The surface covered by the binder ran across several strands, the loops beside them and one face of a helix, mixing charged side chains with small, exposed nonpolar patches. It belonged to a HicB-like antitoxin domain-containing protein from Pseudomonadota, and the binder was a 120-residue nanobody. Every structure and binding outcome described here came from computation, not experiment.

Target sequence: MHLRELLAIPYLLEAEAVEREPGEWLIRLTYPELQGCAAEGAVVEHALRDLERRRIDIIVGLVEQGRLPPIPRQPLATSDPVWTVRDLGLSERVTARLTTSNP

Starting nanobody: QVQLVESGGGMVQPGGSLRLSCAASGFDFHLYFMSWVRRAPGKGPEWVSTIDGYNGSTSYADSVKGRFTISRDNAKNTLYLQMNSLKPEDTALYYCATEIFSYGGSEKHWGQGTQVTVSS

Co-folded model of the target and the binder:
Amino acid sequence: MHLRELLAIPYLLEAEAVEREPGEWLIRLTYPELQGCAAEGAVVEHALRDLERRRIDIIVGLVEQGRLPPIPRQPLATSDPVWTVRDLGLSERVTARLTTSNP
Amino acid sequence: QVQLVESGGGMVQPGGSLRLSCAASGFDFHLYFMSWVRRAPGKGPEWVSTIDGYNGSTSYADSVKGRFTISRDNAKNTLYLQMNSLKPEDTALYYCATEIFSYGGSEKHWGQGTQVTVSS
Repeated sequence: MHLRELLAIPYLLEAEAVEREPGEWLIRLTYPELQGCAAEGAVVEHALRDLERRRIDIIVGLVEQGRLPPIPRQPLATSDPVWTVRDLGLSERVTARLTTSNP
Repeated sequence: QVQLVESGGGMVQPGGSLRLSCAASGFDFHLYFMSWVRRAPGKGPEWVSTIDGYNGSTSYADSVKGRFTISRDNAKNTLYLQMNSLKPEDTALYYCATEIFSYGGSEKHWGQGTQVTVSS
């Protein structure tokens, strides 16, 4: 399975409101089906972008170790991870792996 | 299974320093947020600090900012809290904590705690 397909796996998103100090709320976002994939923030959009950066880095890291991420559902056929990786500002190393053919 | 063991507490004078440690096992330590939580006598739990295992980012309660530093050593599966400029109000039982996520929920884990006493 190619990296582009692995980055298109849809994971179930969970969100939780967390109060750390009185009146100070954070949103915690997780992909429970992908171990360790979580992000927190006061602004939901920023936390979503951080979560996506973490998801991509976790999957790329697993692939670099010769491992596959969990595949609870089939990859989405219409995803373009190259644009997403660039929009999120991820490293050129990640982008390079997406722009080379991976048979 | 998941184990968290705190150490390094003790008695110290105001203005002093202590370094707490938390030995972690039974989970992939480097993947998870780790927190320090404290409980003063007769009080409920109070969040102190959190460190992200993935990117190393840190956050602190306002009451400890500038005085406490959270850190981790993933090779040793150990979380640390450096406490400087200690005040009597820092007196508490300090717990190392994490939340292990699973589909549809999470499990909160903490250790036995280590006592910090700052006597005036």

Residues are numbered sequentially along each chain, without an antibody scheme, and belong to the binder unless assigned to the target. At the outset, Tyr32 and Phe33 of CDR1 lay over the target stretch from Gly36 to Glu40. In CDR2, Asp52 and Tyr54 met the target helix at Arg54 and Asp57. CDR3 supplied a salt bridge from Glu99 to target Arg28, along with the rings of Phe101 and Tyr103. Each variant was built from, and compared with, the best design so far, called the reference.

The combination of p.Tyr32Phe, p.Phe33Tyr and p.Tyr103Phe was a predicted impairment. In the reference, Tyr32 rested on target Gly36, Phe33 on target Ala38 to Glu40, and Tyr103 on target Leu12 and Glu33. Only hydroxyl groups were added or removed, yet the variant could not be placed reliably, and no single mutation could be blamed.

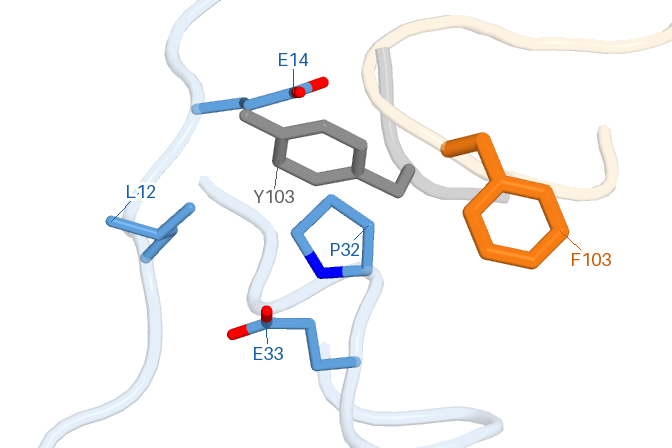
The p.Tyr103Phe site overlaid on the reference pose, with the old side chain gray, the new one orange, and target Leu12, Glu14, Pro32 and Glu33 blue. In every panel, a dashed line is a polar contact in that particular model; only those that persist from model to model count as bonds in the text.

In the variant with p.Thr50Val, p.Tyr54Asn and p.Phe101Ile, the binder's modelled hold was far weaker. Thr50 had only grazed target Arg20, but Tyr54 had lain against the helix and hydrogen-bonded to target Asp57, while Phe101 covered target Arg28, Thr30 and Ala38. No dependable pose emerged, plausibly because two broad rings were lost together.

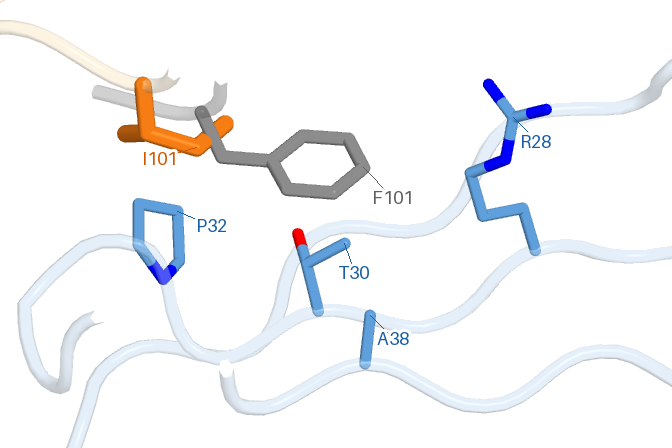
An overlay of p.Phe101Ile beside target Arg28, Thr30, Pro32 and Ala38.

Against the target, p.Tyr103Gly made for a better predicted binder and became the reference. Glycine gave up the packing on target Leu12 and Glu33 and merely brushed target Pro32. Meanwhile, Phe101 left target Arg28 and gained target Pro32 and Gly36, and Lys108 formed a salt bridge with target Glu16. Removing the bulky ring may have let CDR3 settle more comfortably.

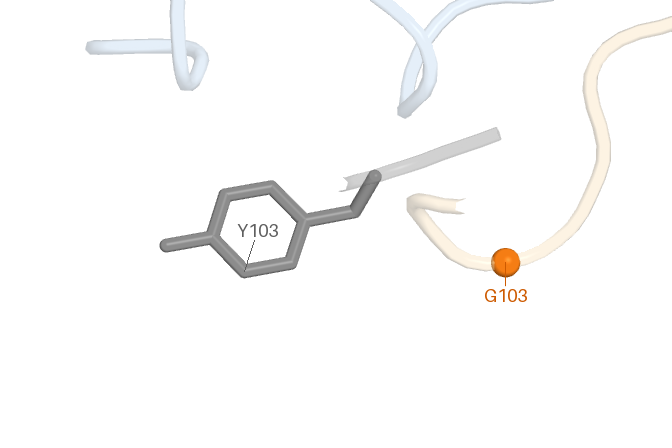
The p.Tyr103Gly site, with no target residue near enough to draw.

Together, p.Asp28Pro, p.Phe101Tyr and p.Gly103Ile improved computed affinity, and all were carried forward. Pro28 packed against target Gln35, which aspartate had scarcely reached. Tyr101 regained target Arg28, now with a hydrogen bond, and Ile103 covered target Leu12, Pro32 and Glu33, a partly nonpolar patch that plausibly suited an aliphatic side chain. Elsewhere, Leu31 moved from target Gln35 to Ile58, Thr50 settled on target Arg20, and the Gly104 backbone bonded to target Glu14, although Lys108 lost its salt bridge. The credit could not be divided among the mutations.

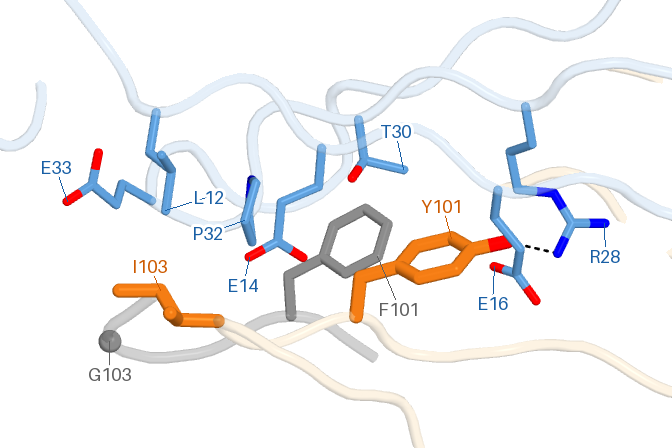
The p.Phe101Tyr and p.Gly103Ile sites with target Leu12, Arg28, Thr30, Pro32 and their neighbours.

With p.Asn55Ser and p.Glu107Lys, the predicted bond with the target was far weaker than in the reference. Neither original residue had a steady target contact, and the variant found no reliable pose, so the contacts left the loss unexplained.

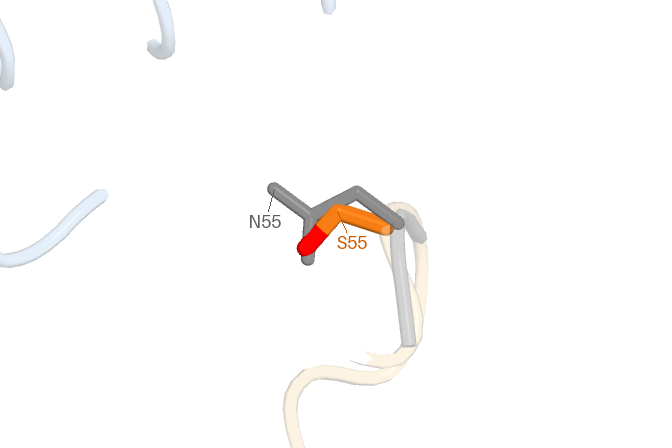
An overlay of p.Asn55Ser, with no target residue within drawing range.

On its own, p.Glu99Asp was a large predicted impairment. Glu99 had bridged to target Arg28 while lying near the like charge of target Glu16. Aspartate kept the charge on a side chain one methylene shorter, and no convincing complex formed. The shorter reach may have been a poor fit for the loop as it then stood.

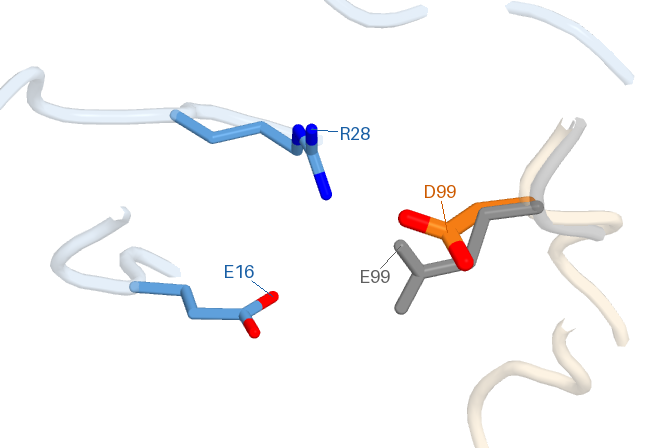
An overlay of p.Glu99Asp beside target Glu16 and Arg28.

In the p.Phe33Asn variant, the computed hold on the target was far weaker. The phenyl ring had spanned target Ala38, Ala39 and Glu40. Asparagine instead packed against and hydrogen-bonded to target Gln35, with the binder in a different pose. The new polar contacts apparently could not replace a flat hydrophobic face on the alanine-bearing strand.

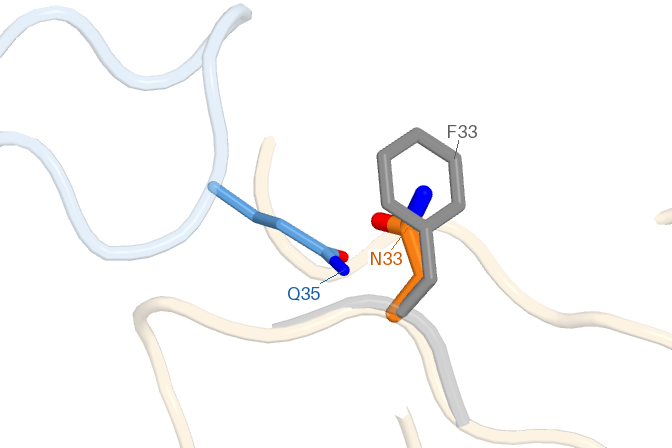
The p.Phe33Asn site beside target Gln35, with the earlier binder superimposed on the new pose.

Combining p.Asn55Ser, p.Glu99Asp and p.Ser102Ile made for a far worse binder in the model, with no trustworthy placement. Asn55 had no lasting contact, and Ser102 only skimmed target Glu14 and Pro32. Shortening the acidic partner of target Arg28 had already been costly in this reference and could have sufficed here.

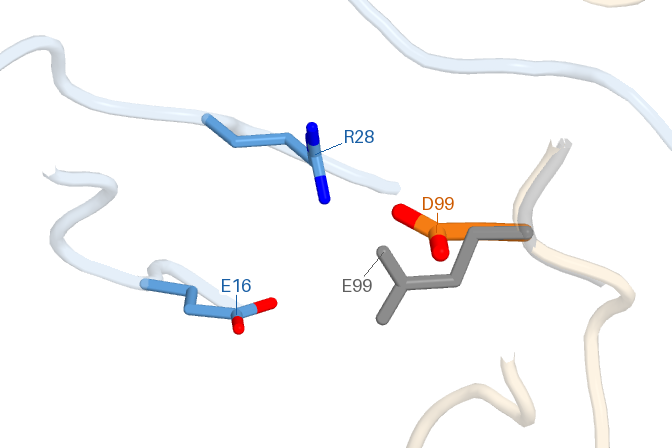
The p.Glu99Asp site of this variant, overlaid near target Glu16 and Arg28.

The set p.Tyr54Trp, p.Ser59Asn and p.Gly104Ala greatly weakened expected affinity. Tryptophan still lay on target Arg54 and Asp57 but lacked tyrosine's hydrogen bond to the latter. The bonds from Ser59 to target Arg20 and from the Gly104 backbone to target Glu14 also vanished, and Ile103 left target Leu12. The cost may have been the sum of these scattered losses.

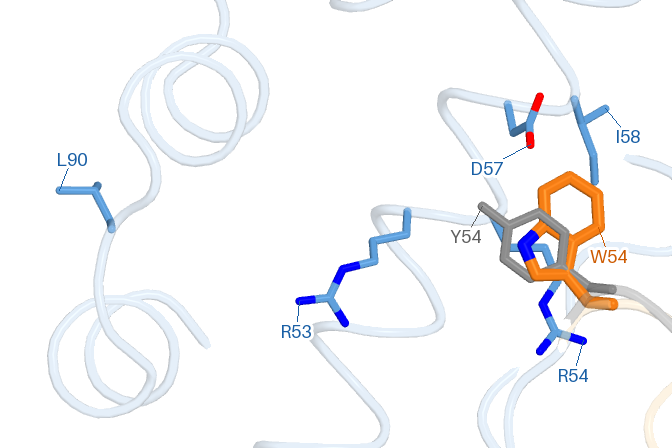
The p.Tyr54Trp site with target Arg53, Arg54, Asp57, Ile58 and Leu90.

In the variant pairing p.Glu99Asp with p.Lys108Arg, the modelled bond was stronger than in the reference, and both mutations were kept. Asp99 packed against target Arg28 and retained the salt bridge, without lying close to target Glu16. Ser106 gained hydrogen bonds to both of those residues, and the Gly105 backbone bonded to target Glu14. On the other side of the balance, Tyr101 lost its hydrogen bond, and Arg108 approached the like charge of target Arg28, whereas lysine had made no steady contact. Since aspartate alone had fared so badly, its value evidently depended on Arg108, perhaps through a rearrangement of the loop.

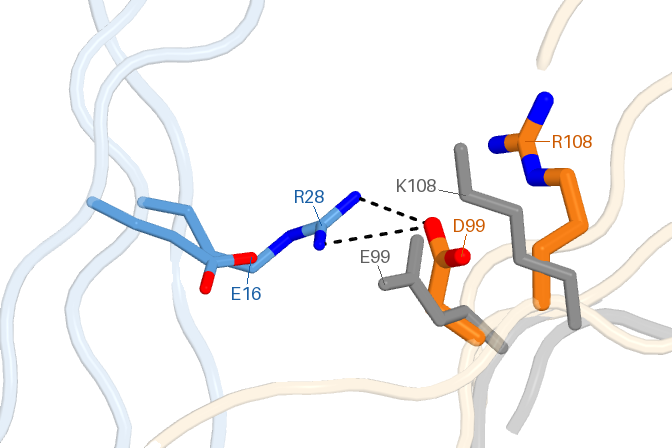
The p.Glu99Asp and p.Lys108Arg sites with target Glu16 and Arg28.

The single mutation p.Ser102Arg was a predicted improvement and entered the reference. Arginine, like serine, made only glancing contact with target Glu14 and Pro32. Its neighbours changed more: Tyr101 added target Cys37 and Ile103 renewed its packing on target Pro32, while Gly105 lost its backbone bond. The benefit therefore seemed indirect.

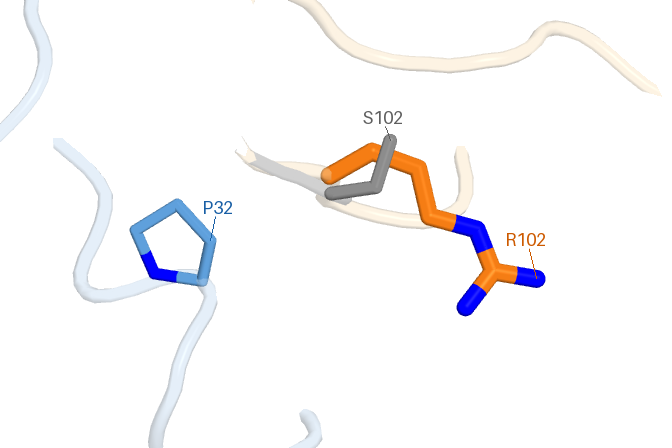
The p.Ser102Arg site beside target Pro32.

With p.Asp52Glu, p.Tyr54Trp and p.Ile103Leu, the binder's expected hold was far weaker. Each mutation preserved chemical class but altered shape, respectively at the salt bridge to target Arg54, the hydrogen bond to target Asp57 and the packing on target Leu12 and Pro32. No reliable pose remained, suggesting that at least one site depended on exact geometry.

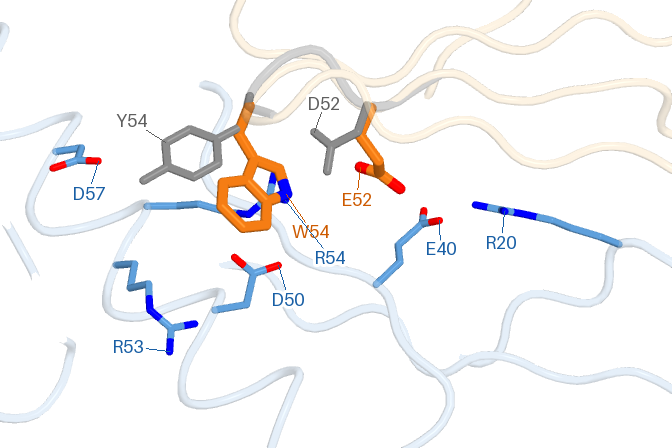
An overlay of p.Tyr54Trp and p.Asp52Glu among target Arg20, Glu40, Asp50, Arg53, Arg54 and Asp57.

Against the target, p.Leu31Phe, p.Asp52Lys and p.Ile103Val made for a far worse predicted binder that could not be positioned with confidence. Leu31 had touched target Gly36 and Ile58, and Ile103 target Leu12 and Pro32. Placing lysine where Asp52 had paired with target Arg54 invited repulsion, although the two changes in size could also have contributed.

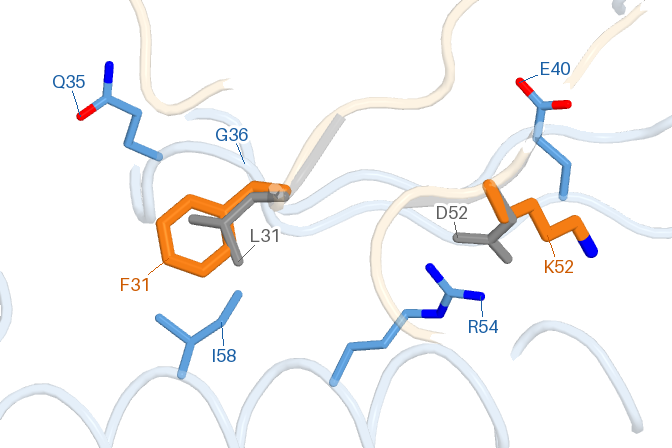
An overlay of p.Leu31Phe and p.Asp52Lys with target Gln35, Gly36, Glu40, Arg54 and Ile58.

Together, p.Leu31Ile and p.Asp99Glu sharply weakened computed affinity and left the pose uncertain. The first moved the branch point of a side chain resting on target Gly36 and Ile58, and the second lengthened the partner of target Arg28. Glutamate had served in earlier references, so any harm from it presumably depended on the remodelled CDR3.

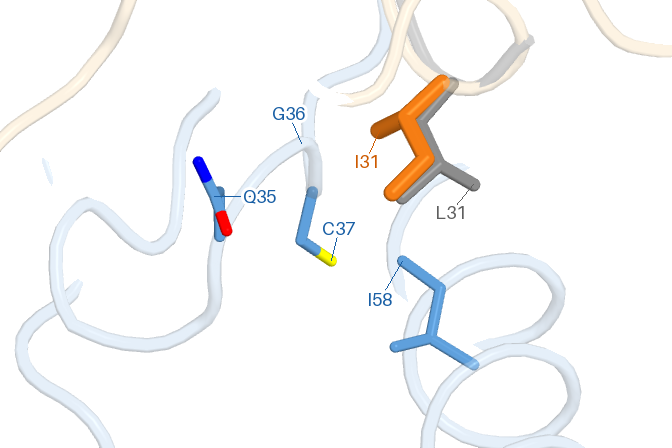
An overlay of p.Leu31Ile with target Gln35, Gly36, Cys37 and Ile58.

In the p.Pro28Asp variant, the predicted bond was about as strong as in the reference, which kept its proline. Packing on target Gln35 disappeared at little apparent cost. This suggested that the earlier gain accompanying Pro28 had owed more to Tyr101, Ile103 or both.

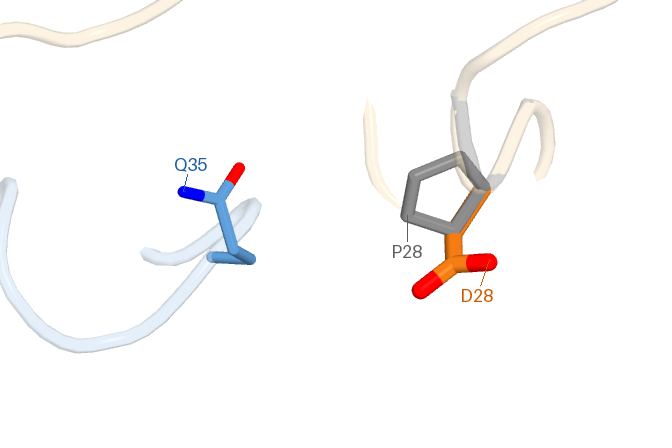
The p.Pro28Asp site beside target Gln35.

The combination of p.Phe33Tyr, p.Gly104His and p.Ser106Thr was a large modelled impairment, with no credible pose. Phe33 had covered target Ala39 and Glu40, the Gly104 backbone had bonded to target Glu14, and Ser106 had held target Glu16 through both backbone and side chain. Added bulk at any of these close approaches might have been responsible.

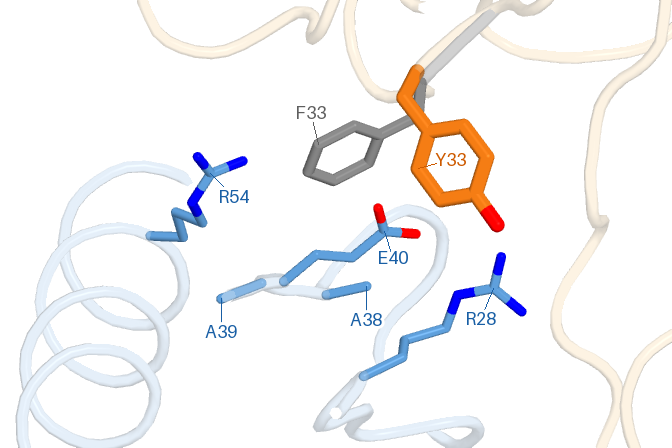
An overlay of p.Phe33Tyr with target Arg28, Ala38, Ala39, Glu40 and Arg54.

In the p.Tyr32Phe variant, the computed hold was essentially unchanged, and the reference stood. The ring lost its hydrogen bond to the backbone of target Gly36 but still packed there and also reached target Gln35, while Tyr101 slipped off target Cys37. The hydroxyl thus appeared dispensable.

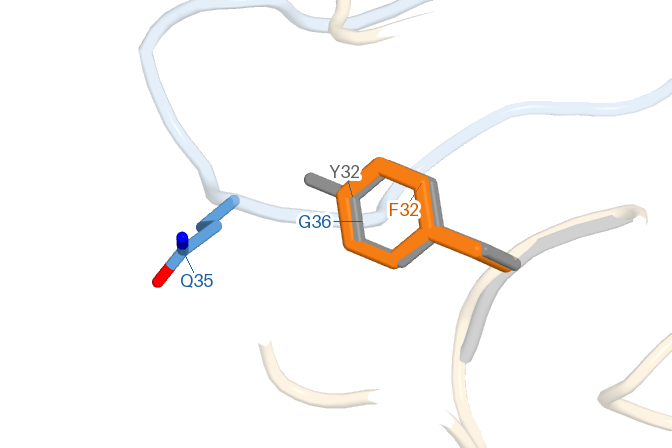
The p.Tyr32Phe site with target Gln35 and Gly36.

The best design overall carried p.Asp28Pro, p.Glu99Asp, p.Phe101Tyr, p.Ser102Arg, p.Tyr103Ile and p.Lys108Arg. It was predicted to bind far better than the starting nanobody, and its interface was modelled with confidence.

Final sequence: QVQLVESGGGMVQPGGSLRLSCAASGFPFHLYFMSWVRRAPGKGPEWVSTIDGYNGSTSYADSVKGRFTISRDNAKNTLYLQMNSLKPEDTALYYCATDIYRIGGSERHWGQGTQVTVSS

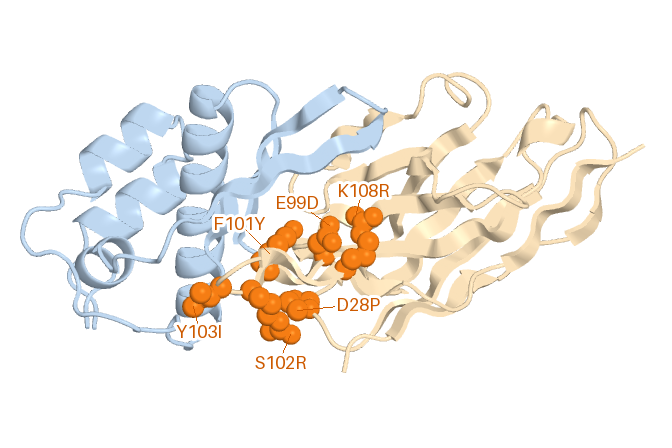
The whole final complex, with the target pale blue, the binder pale orange and the side chains that differ from the start as orange spheres.

For this target, the predictions favored acids opposite its arginines and fitted hydrophobic side chains over its nonpolar patches. Phe33 on the target strand had the most direct support, since asparagine alone was very costly there. Asp52 paired with target Arg54, Tyr54 offered a ring and a hydroxyl to target Asp57, and Leu31 rested on target Ile58, although these positions were varied only in combinations. In CDR3, the favored arrangement was Asp99 at target Arg28 in company with Arg108, tyrosine at 101, arginine at 102 and isoleucine at 103 over target Leu12 and Pro32. The small residues Gly104 and Ser106 supplied hydrogen bonds to target Glu14 and Glu16.

Position 28 accepted proline or aspartate, and position 32 tyrosine or phenylalanine. The predictions argued against a small polar residue at 33 and against shortening residue 99 without the accompanying arginine at 108. Less directly, they also disfavored reversing the charge at 52, replacing Tyr54, or adding bulk at 104 and 106.